# Antibody mutations at the surface of YgiN

The target is the quinol monooxygenase YgiN from Micrococcales. The site addressed here is a mostly helical surface that mixes hydrophobic and charged side chains.

Target sequence: MATVMGIARFVFHAGAVDEFTRLSRQCVQIVEQEDTGTTRYEVYLNADRTEAIVIEEYVDAAAFFDHLAHVGPDLMAAISKTGTLTGEVLGSPSADLRERLANAPVSLFAPHLRAIT

Starting antibody Fv: VH: QVQLVESGGGVVRPGRSLRLSCAASGFKFRFRGMNWVRQAPGKGLEWVAYIANHGVATYYRDSVKGRFTISRDDSKNTLYLQMNSLRTEDTAVYYCARVAYDPQRPFVYLRAMDVWGLGTTVTVSS VL: DIVMTQSPLSLSVTPGEPASISCRSSQSLLDSKGFNFLDWYLQKPGHSPQLLIYLASNRFSGVPDRFSGSGSGTEYTLKISRVEAEDVGVYYCMQDREFPLTFGQGTKLEIK

Backbone model:
Amino acid sequence: MATVMGIARFVFHAGAVDEFTRLSRQCVQIVEQEDTGTTRYEVYLNADRTEAIVIEEYVDAAAFFDHLAHVGPDLMAAISKTGTLTGEVLGSPSADLRERLANAPVSLFAPHLRAIT
Amino acid sequence: QVQLVESGGGVVRPGRSLRLSCAASGFKFRFRGMNWVRQAPGKGLEWVAYIANHGVATYYRDSVKGRFTISRDDSKNTLYLQMNSLRTEDTAVYYCARVAYDPQRPFVYLRAMDVWGLGTTVTVSS
Amino acid sequence: DIVMTQSPLSLSVTPGEPASISCRSSQSLLDSKGFNFLDWYLQKPGHSPQLLIYLASNRFSGVPDRFSGSGSGTEYTLKISRVEAEDVGVYYCMQDREFPLTFGQGTKLEIK
Repeated sequence: MATVMGIARFVFHAGAVDEFTRLSRQCVQIVEQEDTGTTRYEVYLNADRTEAIVIEEYVDAAAFFDHLAHVGPDLMAAISKTGTLTGEVLGSPSADLRERLANAPVSLFAPHLRAIT
Repeated sequence: QVQLVESGGGVVRPGRSLRLSCAASGFKFRFRGMNWVRQAPGKGLEWVAYIANHGVATYYRDSVKGRFTISRDDSKNTLYLQMNSLRTEDTAVYYCARVAYDPQRPFVYLRAMDVWGLGTTVTVSS
Repeated sequence: DIVMTQSPLSLSVTPGEPASISCRSSQSLLDSKGFNFLDWYLQKPGHSPQLLIYLASNRFSGVPDRFSGSGSGTEYTLKISRVEAEDVGVYYCMQDREFPLTFGQGTKLEIK
């Protein structure tokens, strides 16, 4: 099984951090209550609370897409209104993953080097 | 065995209120957006209201805004439409309908309606 | 609001012959990713509507392959390659590009 990771970076519109936090708490609840293959979902803020980084990890691509289905388009759209989003998906490409991401606003990065100790 | 069953229709005079319910079964209701659509006798389909999954957004057609309230109770798998200040032009069969989801296109917002109930009739007359 | 206009509003078809229904929108239904947010429904006599086509050309599960959708931007077509008796009813297009969601007036299909 090939793990999939996601990195999302938000730069908030002025005063939007509280709304982002409220909506992100719903995503955290979804991970805890509905997801079965999500192994990491972490939200980080910079010191002045103007930017966030979200780190996500899924056991495979199916788990990633199950998470997206649980969140749904309206929650995604609401979060997207809080700021400017850039995103990366890290994982071994497959035809299915490439096809499902083809129209997504994310960059796909394949594994290249890994230290195992 | 996905199913939507509406209830709460009836005959009322103008200015009165009704509450419609839609009982959902056979799918995870809380993850799906839901609509009310109505059809006046001998007329076409008219979208009325939408409520998002997780309740994060609602939308109404202009002619019902301020009078109708769409809501959902995810613990009971039930969609509601509270209709206040009813008018004769609100006379219709009211359908609840589920928003479609295409797992092959997870970043495409669909609002197509893939499952419909049988409808409940609301008649507003003097 | 996006206005949806169907033509014809009714048609009579001999069984086994093709049928074609047009739908025009007052604004483009094409998004920046190339998807056309136009859906087709059939309401058979005495029944609720059922989804036939979504995103202009995608056949919904269980819909016979004699139904096909095409078009882009502001002009869309539903085709039935060989009409059968069970295809009788009223056909609606709907845009789901933006709220409010809006339907065409409907096209009644009858068998001669």

The site includes Q26, I30 and E34, the stretch from L68 to A77, and a helical segment around R100 that leads into a loop bearing N103 and A104. Target residues have no prefix, so H70 is a target histidine. Antibody residues carry H: for the heavy chain or L: for the light chain and are numbered sequentially along each chain.

All structures and binding outcomes described here come from computation, and none has been measured. Each trial is compared with the parent, meaning the best design up to that point.

## Trial 1: H:F107Y

Problem: H:F107, in CDR-H3, rests against the target's L68, L101 and A104. What happens when tyrosine adds a hydroxyl to its ring?

Solution: Computed binding goes down, and the parent stays. The variant has no reliable predicted pose, but a plausible reason is that these nonpolar side chains offer the hydroxyl no hydrogen-bond partner.

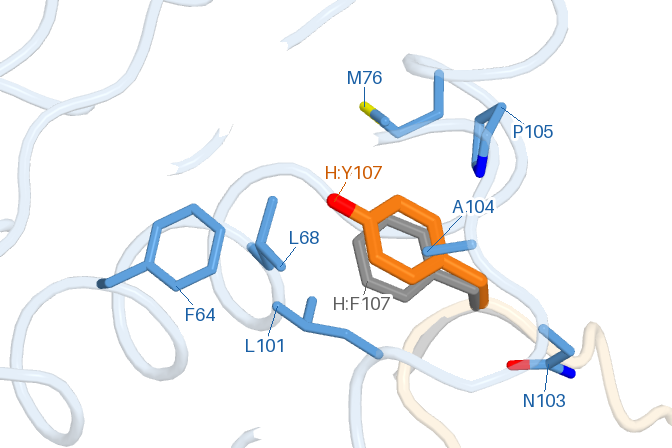
H:F107Y near L68, M76, L101 and A104, with the old side chain in gray, the new one in orange and target residues in blue. The close-ups each come from a single predicted structure, whose polar contacts are dashed; the description keeps to bonds found in a majority of the models.

## Trial 2: H:Y101V

Problem: H:Y101, also in CDR-H3, lies against A69. How does the much smaller valine compare?

Solution: Computed binding is about unchanged, and the parent is kept. Valine makes no consistent contact with the target, which suggests that the tyrosine's contact with A69 contributes little.

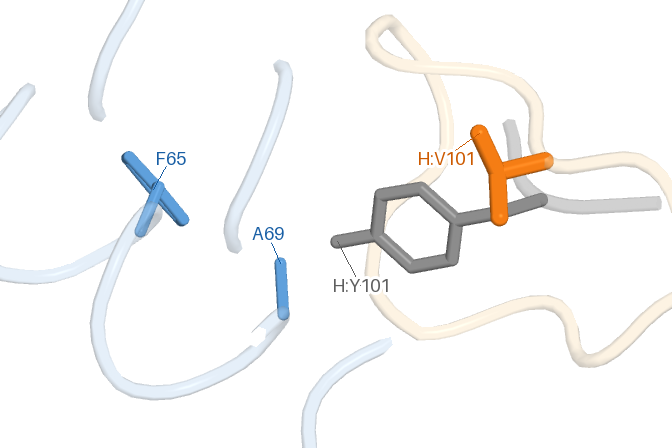
H:Y101V beside the target's F65 and A69.

## Trial 3: H:F107R

Problem: Arginine replaces the H:F107 ring that meets L68, L101 and A104. What does a long, charged side chain do here?

Solution: The calculation strongly disfavors it, and it is dropped. Its contacts are uncertain, but placing a charge among hydrophobic residues probably costs even more than placing a hydroxyl there.

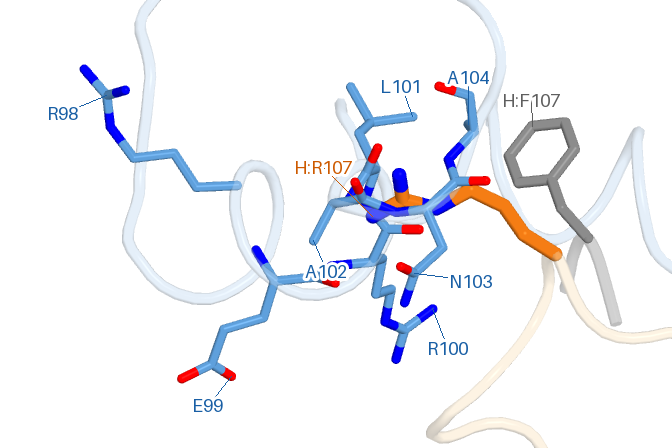
H:F107R laid onto the parent's pose, with target residues R98 through A104.

## Trial 4: H:R30G

Problem: H:R30, in CDR-H1, forms a salt bridge with E34. What follows when glycine takes its place?

Solution: Computed binding goes down, so arginine stays. The complex cannot be modelled with confidence. Glycine has no side chain to offer E34 and may also loosen the loop, and either effect could contribute.

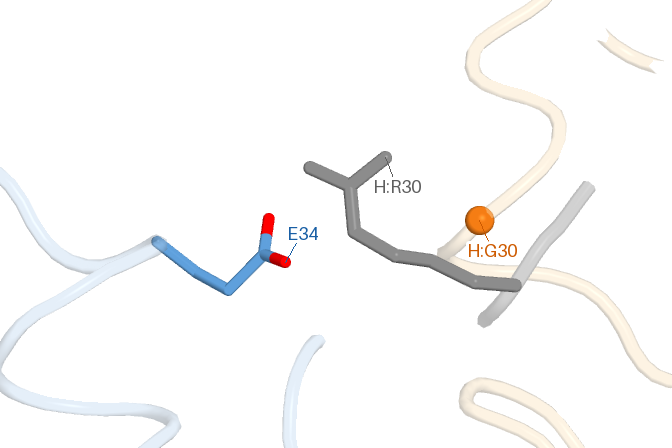
H:R30G beside the target's E34.

## Trial 5: H:R30Y

Problem: Tyrosine is neutral but can donate a hydrogen bond. How does it fare in place of H:R30, the salt-bridge partner of E34?

Solution: Computed binding goes down sharply, and the mutation is discarded. No dependable pose emerges. Lost charge alone does not explain the size of the drop, since glycine loses it too, so the ring may fit poorly among this parent's neighboring residues.

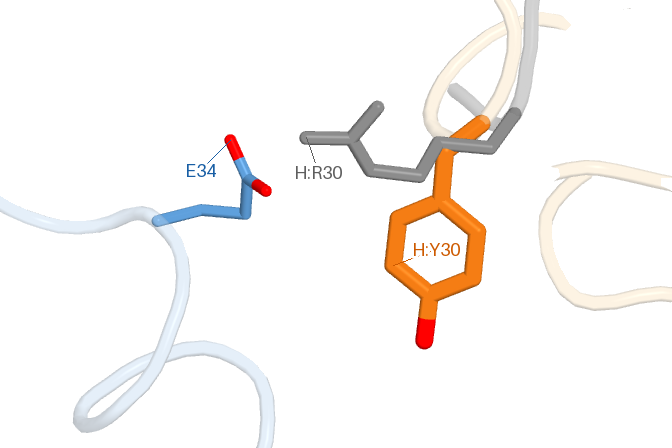
H:R30Y with the target's E34.

## Trial 6: H:Q104E

Problem: H:Q104, in CDR-H3, only grazes D96 and R100. What is the effect of glutamate, similar in shape but negatively charged?

Solution: This mutation is strongly disfavored by the calculation, and the parent stands. The faint original contacts do not explain so large an effect, and the variant's placement is uncertain. Repulsion from the acidic D96 and E99 is one possibility.

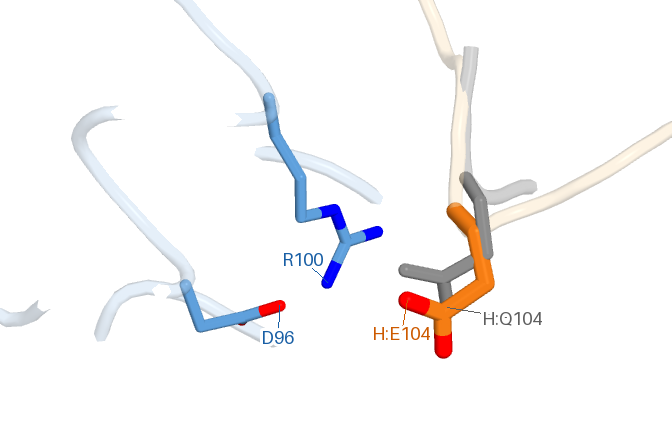
H:Q104E near the target's D96 and R100.

## Trial 7: H:F31T

Problem: The ring of H:F31, in CDR-H1, leans on E34 and H70. How does small, polar threonine compare?

Solution: Computed binding goes down by a wide margin, so phenylalanine remains. There is no trustworthy pose to inspect, but threonine is probably too short to cover the surface that an aromatic ring spans.

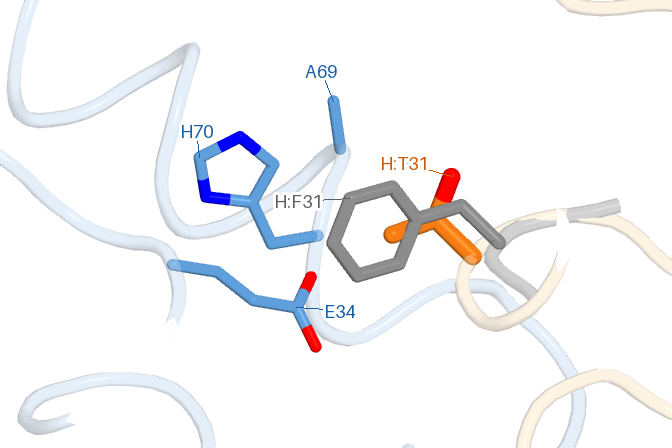
H:F31T with the target's E34, A69 and H70.

## Trial 8: H:R30L/H:F107L

Problem: H:R30 pairs with E34, while H:F107 touches L68, L101 and A104. What happens when both become leucine?

Solution: The calculation heavily disfavors the pair, and neither mutation is kept. The new contacts are unresolved. Leucine cannot form a salt bridge or reproduce a flat ring, but the share of the loss due to each change is unknown.

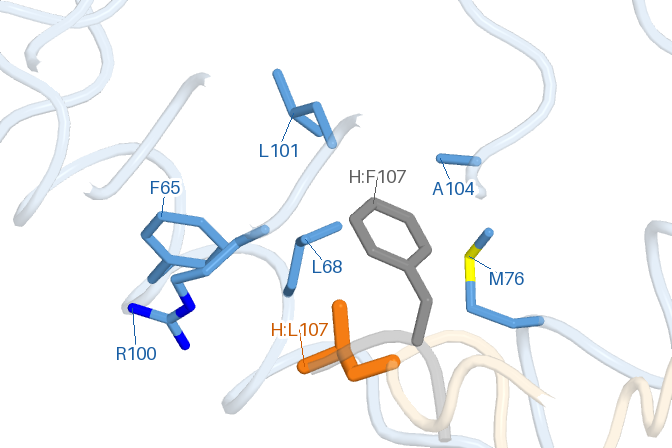
H:F107L among the target's L68, M76, L101 and A104.

## Trial 9: H:R30H/L:F35R

Problem: Histidine replaces H:R30 opposite E34, and arginine replaces L:F35, a CDR-L1 residue resting on N103. Which way does computed binding move?

Solution: It goes down, leaving the parent in place. The model settles on no convincing pose. Histidine, shorter and mostly neutral, is probably a poorer partner for E34, although the light-chain mutation could also be responsible.

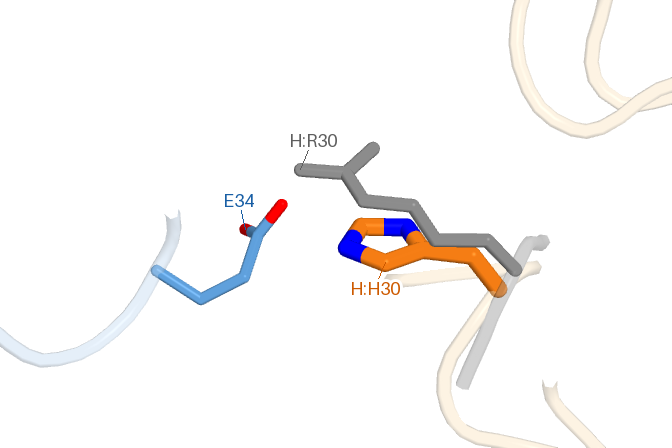
H:R30H next to the target's E34.

## Trial 10: H:V56S

Problem: H:V56, in CDR-H2, sits against D74 and L75. What does a change to serine bring?

Solution: Computed binding goes down steeply, and serine is not adopted. With no reliable structure, the tentative reading is that this position needs a nonpolar side chain large enough to reach L75.

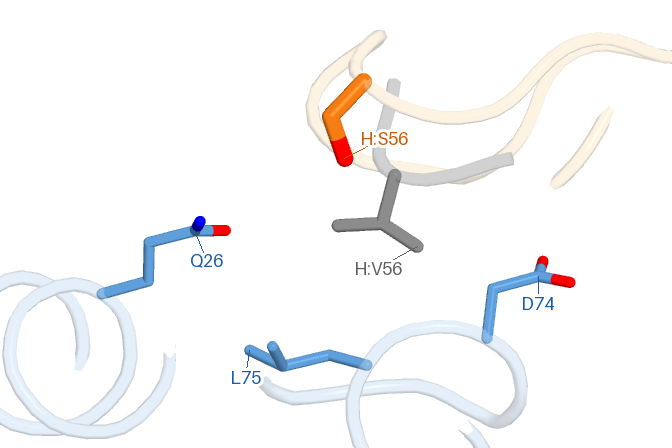
H:V56S near the target's Q26, D74 and L75.

## Trial 11: H:R30E/H:Y50W

Problem: H:R30 pairs with E34, and H:Y50 in CDR-H2 both touches and hydrogen-bonds to D74. How do glutamate and tryptophan, respectively, fare in their places?

Solution: Together they are strongly disfavored by the calculation and are set aside. The pose is uncertain. Glutamate may repel E34, and tryptophan adds bulk while removing the hydroxyl near D74, but the trial cannot separate these effects.

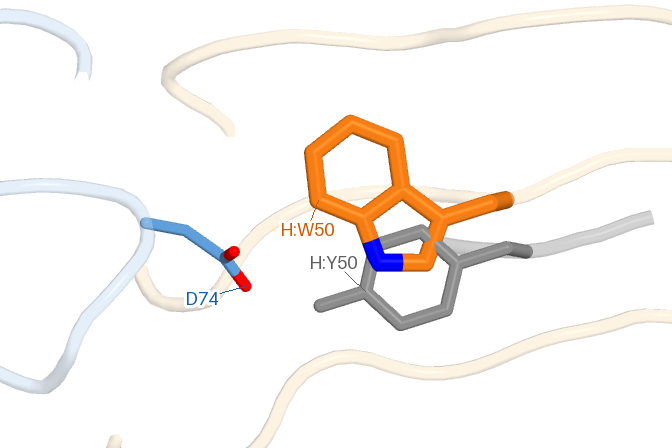
H:Y50W beside the target's D74.

## Trial 12: H:R30E/H:Q104Y

Problem: Glutamate again replaces H:R30 opposite E34, now with tyrosine replacing H:Q104, which brushes D96 and R100. What does this combination do?

Solution: Computed binding goes down, and the parent is retained. No contacts can be assigned with confidence. Charge reversal near E34 is a likely contributor, while the tyrosine's own effect remains unknown.

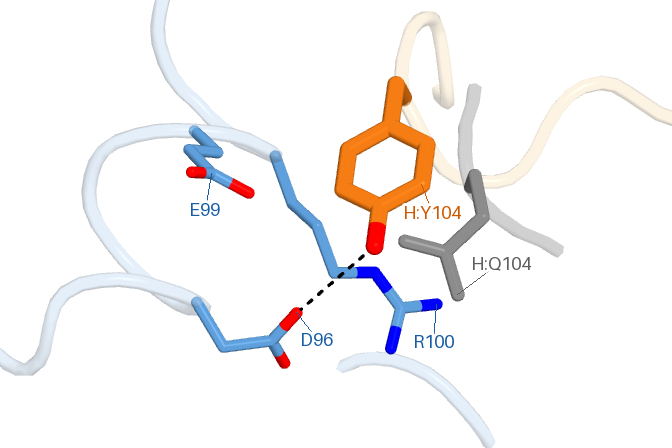
H:Q104Y with the target's D96, E99 and R100.

## Trial 13: H:H54Y

Problem: H:H54, in CDR-H2, touches I30 and hydrogen-bonds to the backbone of H70. How does the larger ring of tyrosine compare?

Solution: Computed binding goes up, and this variant becomes the parent. H:Y54 keeps the contact with I30 and also reaches Q26, although the backbone hydrogen bond is no longer seen. Broader coverage of the helix probably outweighs that loss.

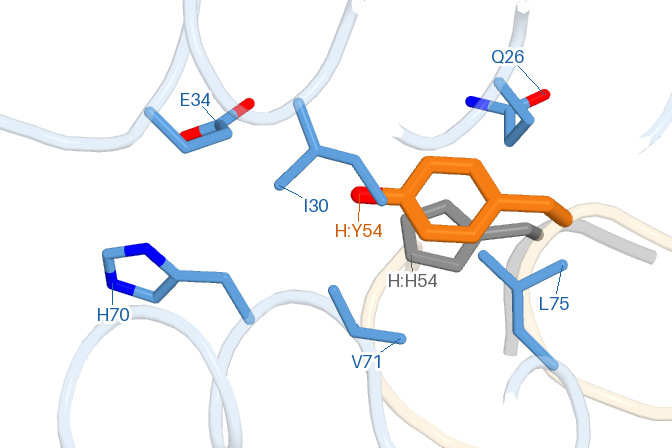
H:H54Y among the target's Q26, I30, H70 and L75.

## Trial 14: H:Y109L

Problem: In this parent, H:Y109 of CDR-H3 lies against P73 and A77. What happens when leucine replaces the aromatic side chain?

Solution: The calculation strongly favors the mutation, which joins H:H54Y in the parent. H:L109 touches D74 as well as P73 and A77, and H:Y54 gains a hydrogen bond to the backbone of H70. The compact leucine may let the antibody settle more closely on the helix, benefiting a neighboring loop too.

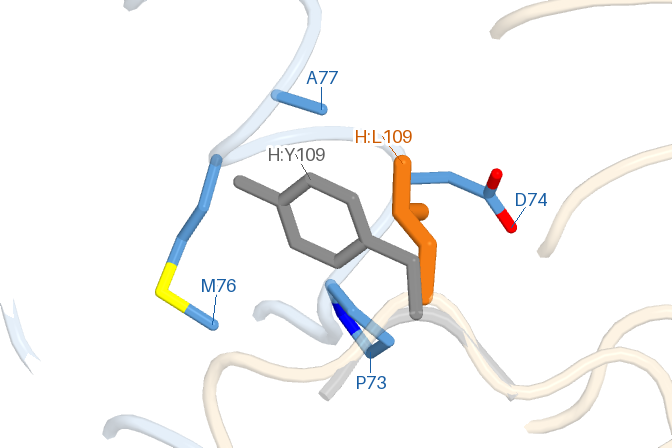
H:Y109L with the target's P73, D74, M76 and A77.

## Trial 15: H:R30Y/H:F31Y

Problem: H:R30 now lies along E34 as well as forming its salt bridge, and H:F31 contacts E34 and H70. What if both become tyrosine?

Solution: Computed binding holds roughly level, so the pair is not carried forward. H:Y30 touches and hydrogen-bonds to E34, and H:Y31 does the same with both E34 and H70. These bonds may compensate for the salt bridge.

H:R30Y alone is strongly disfavored in trial 5, so its effect appears to depend on context. Either the neighboring tyrosine or the changed parent could account for the difference.

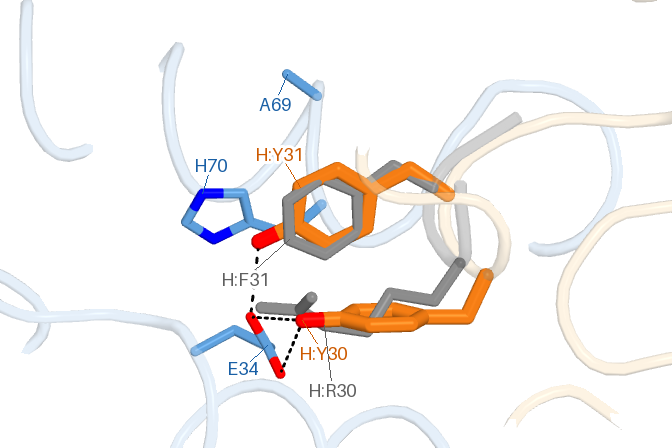
H:R30Y/H:F31Y beside the target's E34, A69 and H70.

## Trial 16: H:V56I/L:F35N

Problem: In the current parent, H:V56 only skims D74 and L75, while L:F35 rests on N103. How do isoleucine and asparagine, respectively, fare there?

Solution: Computed binding goes up, and both mutations are kept. H:I56 sits firmly against D74 and L75, and L:N35 hydrogen-bonds to N103. Elsewhere, H:P106 gains contact with R100, and H:F107 and H:V108 with N103, while L:K33 loses its hydrogen bond to the N103 backbone.

Isoleucine's extra carbon plausibly fills a gap, and asparagine offers N103 a polar partner. Neither mutation is tested alone, so the credit belongs to the pair.

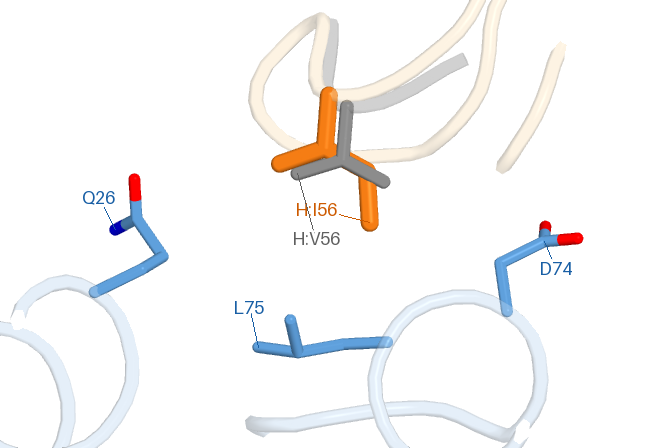
H:V56I near the target's Q26, D74 and L75.

## The design with H:H54Y/H:V56I/H:Y109L/L:F35N

This combination is the best of the series, with predicted binding far above that of the starting antibody and a confidently modelled interface.

Final sequence: VH: QVQLVESGGGVVRPGRSLRLSCAASGFKFRFRGMNWVRQAPGKGLEWVAYIANYGIATYYRDSVKGRFTISRDDSKNTLYLQMNSLRTEDTAVYYCARVAYDPQRPFVLLRAMDVWGLGTTVTVSS VL: DIVMTQSPLSLSVTPGEPASISCRSSQSLLDSKGNNFLDWYLQKPGHSPQLLIYLASNRFSGVPDRFSGSGSGTEYTLKISRVEAEDVGVYYCMQDREFPLTFGQGTKLEIK

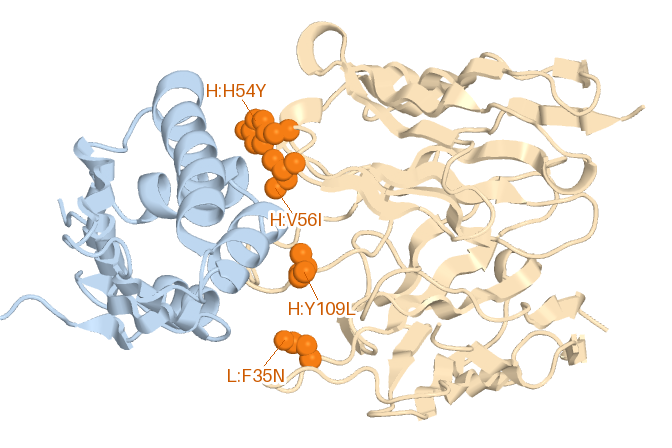
The whole final complex, with the target in pale blue, the antibody in pale orange and the side chains that differ from the start as orange spheres.

## What this target wants from a binder

At the center of the site, the predictions favor surrounding D74 with polar partners and aliphatic side chains. H:Y50 supplies a hydrogen bond and H:R111 a salt bridge, though neither is tested alone. Leucine is strongly preferred to tyrosine at H:109, against P73 and A77, and H:56 suits a branched hydrophobic residue that reaches L75.

On either side, they favor aromatic rings: phenylalanine at H:107 for the patch of L68, M76, L101 and A104, tyrosine at H:54 across Q26 and I30, and a ring at H:31 against E34 and H70. E34 is well served by arginine at H:30, although tyrosines at both H:30 and H:31 do about as well in the one parent where they are tried. Asparagine at L:35 suits N103, at least alongside H:V56I, while H:101 tolerates a smaller side chain.

The predictions argue against a hydroxyl or a positive charge at H:107, small polar residues at H:31 or H:56, glutamate at H:104, and changes at H:30 that leave E34 without a polar partner.